# Substitutions in a minibinder against an Actinoplanes peptidase inhibitor

The target is a family I36 peptidase inhibitor from Actinoplanes siamensis, possibly one domain of the full protein. Its site consists of a patch of strands and neighbouring loops, where aromatic and aliphatic side chains mix with charged ones.

Target sequence: MERQMRFIKKLAAGLAGTGIVAGAVVTSANPALASNETRAGCPSGYVCLYNTTSYDSGILAKWSSSGAHNLSNVYNDHVIYNNQTDNWIFKVCTGYNGAGCGAAYPQDTAWVLNFTPINSVYVGPS

The binder is a helical miniprotein of 74 residues.

Starting sequence: DEEALREFERRMEELVAGIEDPERREEAKRIIRKHAQLPFPTAEKAAIALNFPLRAEGFDISREDLERLLEVLA

Here is the predicted structure of the unmutated complex.
């Protein structure tokens, strides 16, 4: 945890400086991806919450509209996958209606999170 | 720290060396780096999650190998 926290602070500065400079990056070499690519069953433009942590578990909930989305009876570890476009993020929030949100999670990333204390998911621009 | 980052990069290069196509190899590394540059709860959970975008792009990298790689940064 401590090593990761120090690393995170350095990464944040490096991420802003180095990770964005790759304008000629191969990441944009897949034009079909930019248009309508479904990934792990998650449609393009969506944040998807899976039933468990298994790749094959299927989608429990998905969101594409900006704002907070309340959860009901979602407990323990789930995968949440940000397959959005336009650099939208998600946050997990301990309260309903987007109260008490934590860190922003960028597009094209997936995470295992404990949803027991989580009561809403915010989706939107950063 | 810089030493952990250098070891991570070295091990990541070894992990993807079996991917024959250089463009595919660079794409796998880009996916891995994007997740590794952000806070993650544990290496085990990060590896489980990272398996999703990697499998979605057709990469066959074991969850166990991903976990061992991410432990360098944990």
């Amino acid at each position: 945890m401590e090593r990761q926290m120090r690393f995170i602070k350095k990464l944040a500065a490096g991420l802003a400086g180095t990770g964005i400079v790759a304008g000629a990056v191969v990441t944009s070499a897949n034009p079909a991806l930019a248009s309508n690519e479904t990934r792990a069953g998650c449609p393009s433009g969506y944040v998807c919450l899976y039933n468990t942590t298994s790749y094959d578990s299927g989608i429990l909930a998905k969101w594409s509209s900006s704002g907070a989305h309340n959860l009901s009876n979602v407990y323990n570890d789930h995968v949440i996958y940000n397959n959005q476009t336009d650099n939208w993020i998600f946050k997990v929030c301990t309260g309903y209606n987007g109260a008490g949100c934590g860190a922003a999670y960028p597009q094209d990333t997936a995470w295992v999170l404990n949803f027991t204390p989580i009561n809403s998911v915010y989706v939107g621009p950063s | 720290d810089e030493e952990a980052l250098r070891e991570f990069e070295r091990r990541m290069e070894e992990l993807v060396a079996g991917i024959e196509d250089p463009e595919r190899r660079e794409e796998a590394k880009r996916i891995i780096r994007k997740h590794a540059q952000l806070p993650f709860p544990t290496a085990e959970k990060a590896a489980i999650a990272l398996n999703f975008p990697l499998r979605a792009e057709g990469f066959d990298i074991s969850r166990e190998d991903l976990e061992r790689l991410l432990e360098v940064l944990a």

Initially, the binder's second helix and the following loop lie along the target's strand from Asp108 to Val112, while its third helix reaches Arg39, Tyr55 and Asp77. All structures and binding effects described here are computed predictions, not measurements. Each design makes one substitution in the best design so far and is compared with it.

## Leu73Phe

Leu73Phe ranks far lower than the starting design. Leu73, in the binder's fourth helix, rests against the target's Phe7, whereas phenylalanine finds no lasting partner and the binder repositions. The larger, more rigid side chain may fit poorly here. Leucine stays.

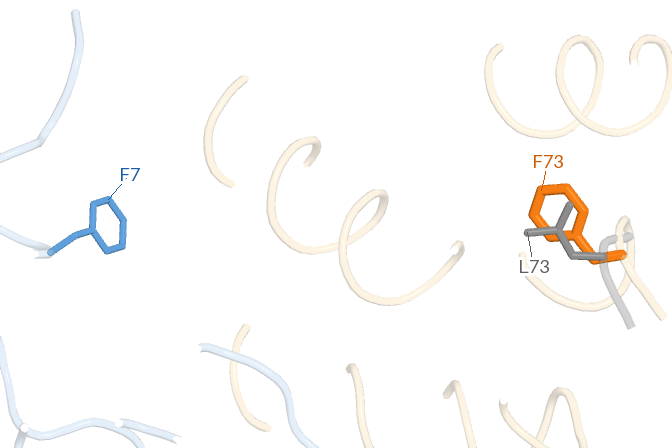
Leu73Phe near the target's Phe7, with the old side chain gray, the new one orange and target residues blue. The close-ups each come from a single predicted structure, whose polar contacts are dashed; some don't hold up in repeat predictions, and the text doesn't count them.

## Ala36Gln

Ala36Gln is predicted to diminish binding sharply, and is dropped. Neither side chain at this second-helix position keeps contact with the target. The binder moves and its Lys34 adds packing against the target's Asp108, but the contacts do not explain the loss.

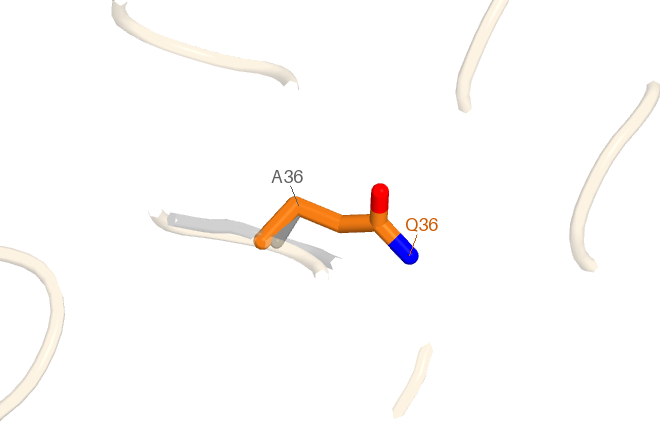
Ala36Gln, with the old binder overlaid on the new pose and no target residue close enough to draw.

## His35Met

With His35Met, the design is predicted to bind much worse. The binder's His35, in the second helix, lies against the target's Thr109 and hydrogen-bonds to the backbone of Ala110. Methionine leaves the complex without a reliable placement, plausibly because it has neither a ring nor a good hydrogen-bonding group. Histidine is retained.

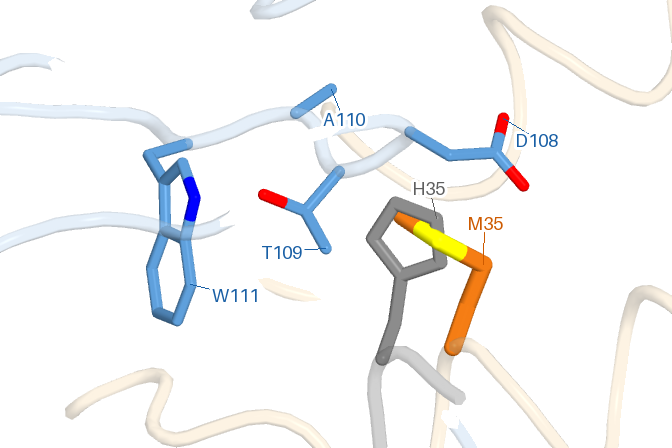
His35Met beside the target's Asp108, Thr109, Ala110 and Trp111.

## Lys45Ser

Lys45Ser ranks far lower. From the binder's third helix, Lys45 forms a salt bridge with the target's Asp77 and leans against Val112. Serine only grazes Val112, and the binder settles differently. Lysine, which stays, probably matters for both its charge and its long aliphatic stem.

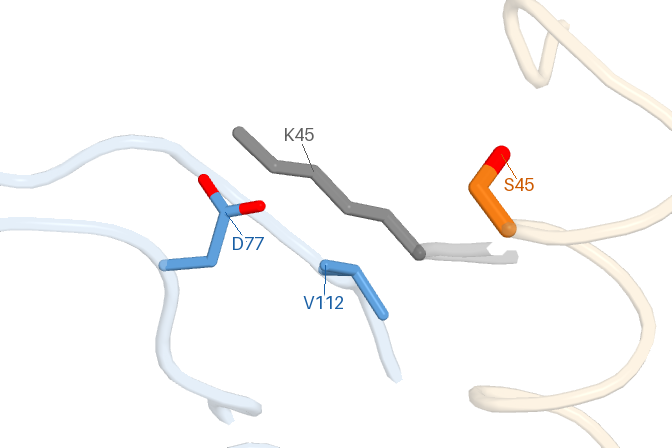
Lys45Ser with the target's Asp77 and Val112.

## Pro53Ala

Pro53Ala is predicted to boost binding greatly. Proline in the binder's third helix just brushes the target's Tyr81 and Ala110, and alanine brushes only Ala110. The larger change is next door: as the binder resettles, its Phe52 leaves the target's Ser54 and gains Ala40, Tyr81 and Ala110.

Proline lacks the amide hydrogen needed for regular helical bonding, so replacing it may relax the helix and seat Phe52 more fully. This becomes the best design so far.

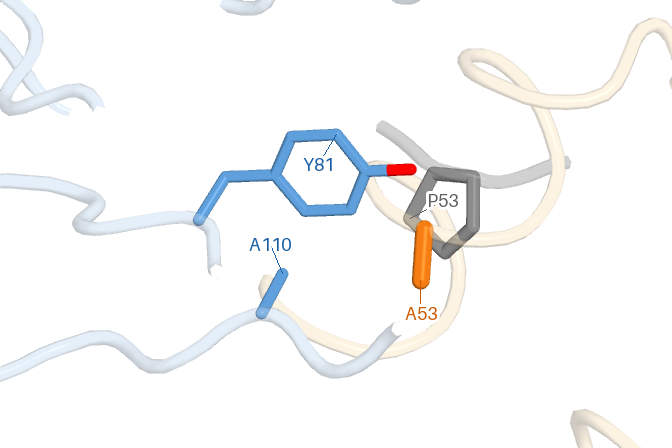
Pro53Ala next to the target's Tyr81 and Ala110.

## Glu27Arg

Adding Glu27Arg ranks higher, and the substitution is carried forward. Glu27, in the binder's second helix, has no persistent target partner. In the adjusted pose, arginine forms a salt bridge with the target's Asp108, although it also approaches the like-charged Arg39. A positive charge near Asp108 plausibly outweighs that repulsion.

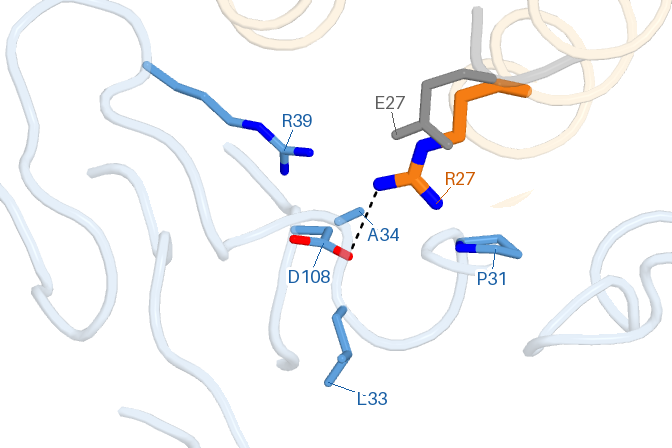
Glu27Arg among the target's Pro31, Leu33, Ala34, Arg39 and Asp108.

## Glu57Asp

Glu57Asp leaves the ranking essentially unchanged and is not adopted. Glu57, in the binder's third helix, both lies against and forms a salt bridge with the target's Arg39, while sitting near the like-charged Asp108. The shorter aspartate keeps only the bridge. The binder also moves, separating its Arg27 from Asp108, so lost attraction and relieved repulsion may roughly cancel.

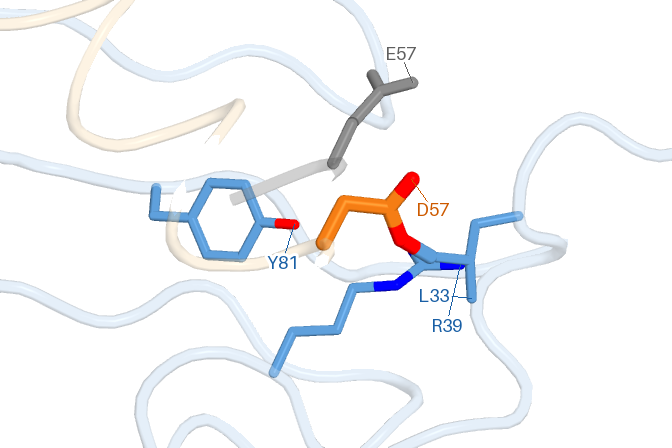
Glu57Asp with the target's Leu33, Arg39 and Tyr81.

## Pro39His

Predicted binding is about the same with Pro39His. The binder's Pro39, in the loop after the second helix, rests on the target's Trp111; histidine only skims it in an altered pose. This particular contact therefore seems dispensable, though proline remains in the best design so far.

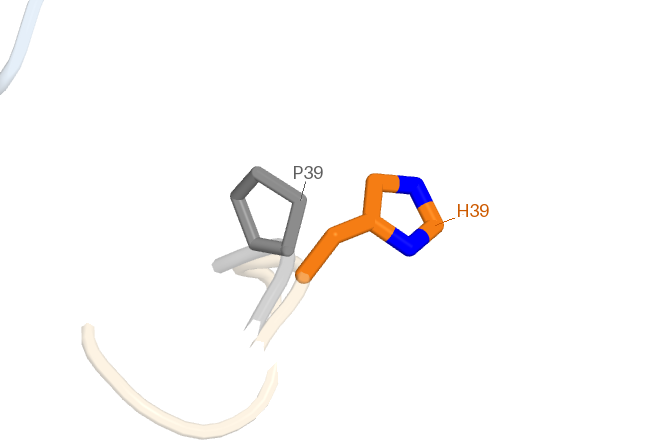
Pro39His, with the old binder superposed on the new pose and no target residue within drawing range.

## His35Tyr

His35Tyr is predicted to bind better. Tyrosine preserves the hydrogen bond to the backbone of the target's Ala110 while giving up histidine's packing against Thr109. As the binder adjusts, its Lys34 leaves Thr109 and moves its hydrogen bond from the backbone of the target's Gln107 to that of Asp108. The binder's Arg55 gains a salt bridge with the target's Asp56, while Arg27 loses its bridge to Asp108.

The longer polar ring may maintain the backbone bond from a position that suits the rest of the interface better. The best design so far now carries Glu27Arg+His35Tyr+Pro53Ala.

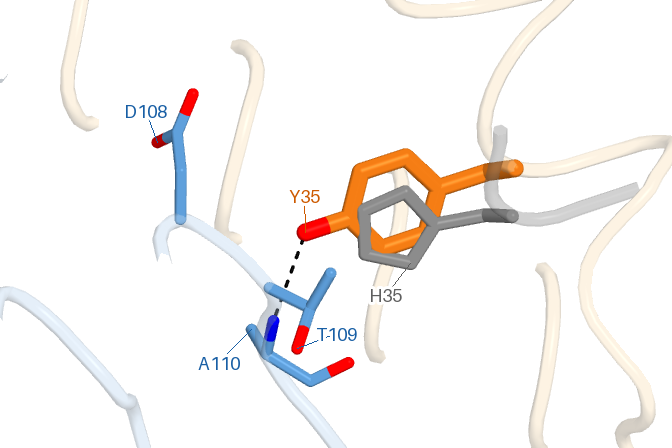
His35Tyr alongside the target's Asp108, Thr109 and Ala110.

## Gly58Ile

Gly58Ile ranks lower and is set aside. Neither residue in this binder loop engages the target, but the binder is displaced. Its Arg63 gains a hydrogen bond to the backbone of the target's Thr53, while Lys34 loses its salt bridge to Asp108, and Leu38 and Glu57 lose their packing against Thr109 and Arg39, respectively. The turn after the third helix may need a backbone conformation that is easy for glycine and awkward for branched isoleucine.

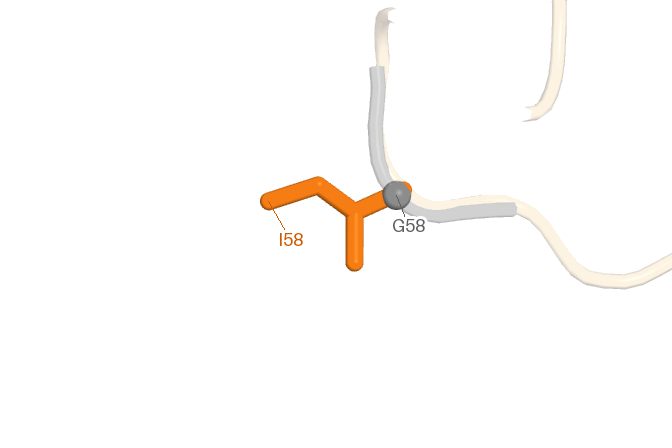
Gly58Ile, with the old binder overlaid on the new pose and no target residue near enough to show.

## Leu38Val

A large drop in predicted binding follows Leu38Val. In the loop after the binder's second helix, Leu38 spans the target's Thr109 and Trp111, while the shorter valine reaches only Trp111. The binder's Pro39 also comes off Trp111, and Arg27 regains its salt bridge to the target's Asp108 without rescuing the design. Valine probably seats the whole loop less well, so leucine stays.

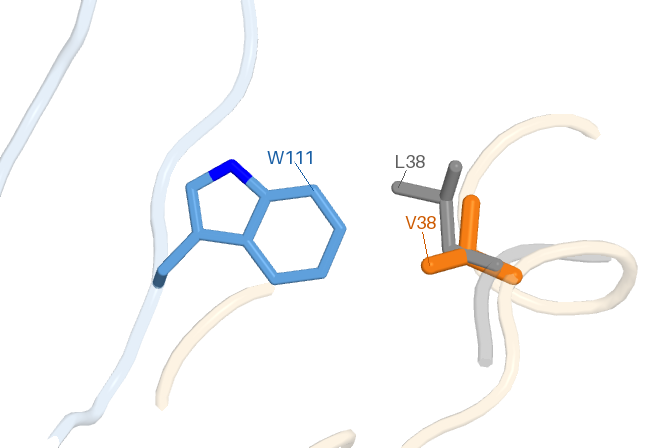
Leu38Val at the target's Trp111, with the old binder superposed on the new pose.

## Glu57Met

Glu57Met ranks about level with the best design so far, which stands. Methionine still lies against the target's Arg39 but cannot form a salt bridge, suggesting that the charge is optional. The binder's Leu38 also loses touch with the target's Thr109, so that contact alone is unlikely to explain the Leu38Val result.

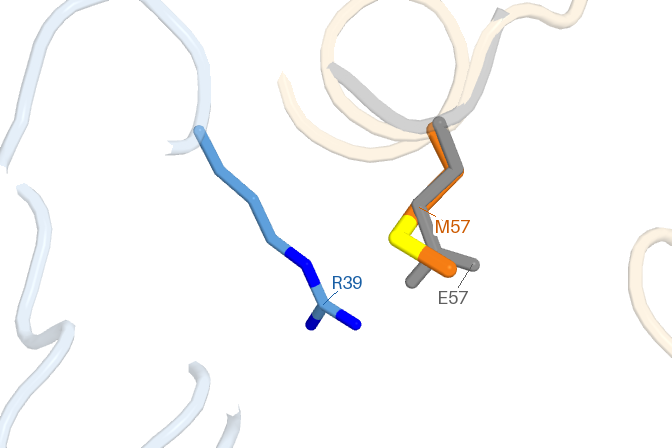
Glu57Met beside the target's Arg39, with the old binder overlaid on the new pose.

## Glu57Asp with Tyr35 present

Glu57Asp again makes no appreciable difference to predicted binding, this time in a binder containing Tyr35. With some repositioning, aspartate keeps the salt bridge to the target's Arg39 and loses glutamate's packing against it. Either kind of contact appears sufficient, and glutamate is retained.

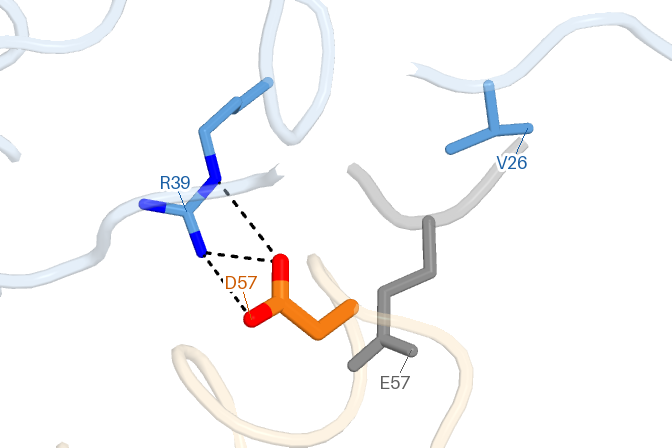
Glu57Asp with the target's Val26 and Arg39.

## Glu57Trp

The ranking holds steady with Glu57Trp, which is not carried forward. Tryptophan lies against the target's Arg39 without a salt bridge. In the new pose, the binder's Arg27 moves away from that arginine and Leu38 leaves the target's Thr109. Tolerance of so large a ring suggests that this position has room to spare.

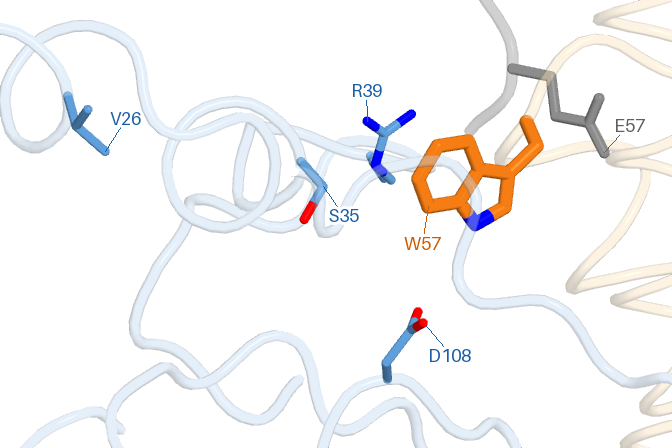
Glu57Trp near the target's Val26, Ser35, Arg39 and Asp108.

## Tyr35Val

Tyr35Val is predicted to bind far worse. Valine's side chain cannot replace tyrosine's hydrogen bond to the backbone of the target's Ala110, and no dependable binding arrangement emerges. Together with the methionine result, this points to a need for a ring that can hydrogen-bond, although shape and polarity are not tested separately. Tyrosine stays.

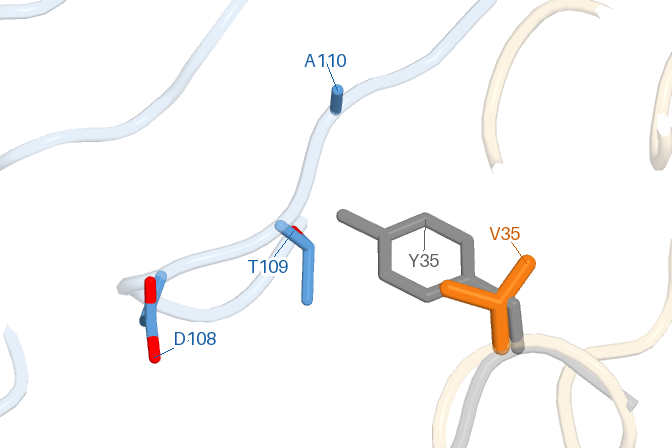
Tyr35Val laid onto the earlier design's pose, beside the target's Asp108, Thr109 and Ala110.

## Glu44Pro

Glu44Pro has little effect on the ranking and is not kept. Neither residue at this position in the binder's third helix maintains a target contact. Proline may be tolerated because it falls near the start of the helix, where its missing amide hydrogen matters less.

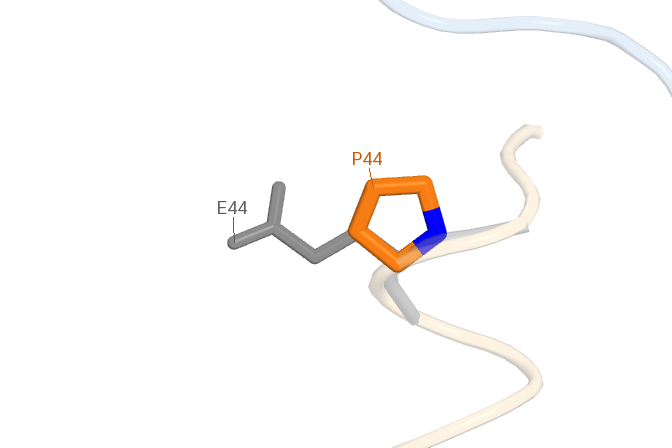
Glu44Pro, with the old binder superposed on the new pose and no target residue close enough to include.

## The final design and what the target favors

The best design overall is Glu27Arg+His35Tyr+Pro53Ala. It ranks far higher than the starting design, and its interface is predicted with confidence.

Final sequence: DEEALREFERRMEELVAGIEDPERRERAKRIIRKYAQLPFPTAEKAAIALNFALRAEGFDISREDLERLLEVLA

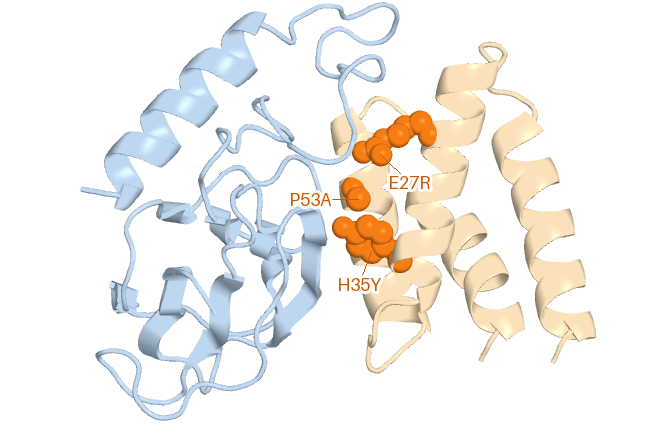
The whole final complex, with the target pale blue, the binder pale orange and the substituted side chains as orange spheres.

The predictions favor a binder that follows the target's strand from Asp108 to Val112. Binder position 35 does best with a polar aromatic side chain, preferably tyrosine, that bonds to the Ala110 backbone. Leu38 covers the target's Thr109 and Trp111, and Lys45 combines a salt bridge to Asp77 with packing against Val112. The binder's Phe52 sits among the target's Ala40, Tyr50, Tyr55, Val79, Tyr81 and Ala110, apparently helped by alanine at position 53. Its Lys34 and Arg55 pair with the target's Asp108 and Asp56, although these positions, like Phe52, are never varied.

Arginine is favored over glutamate at binder position 27, even though its salt bridge is absent from the final model. Position 57 accepts acidic or hydrophobic side chains against the target's Arg39, and positions 39 and 44 each tolerate the substitution tried.

The predictions argue against methionine or valine at binder position 35, shortening Leu38 or Lys45, and proline at 53. They also disfavor bulkier replacements for Ala36, Gly58 and Leu73, even though none of these residues contacts the target steadily in the final complex.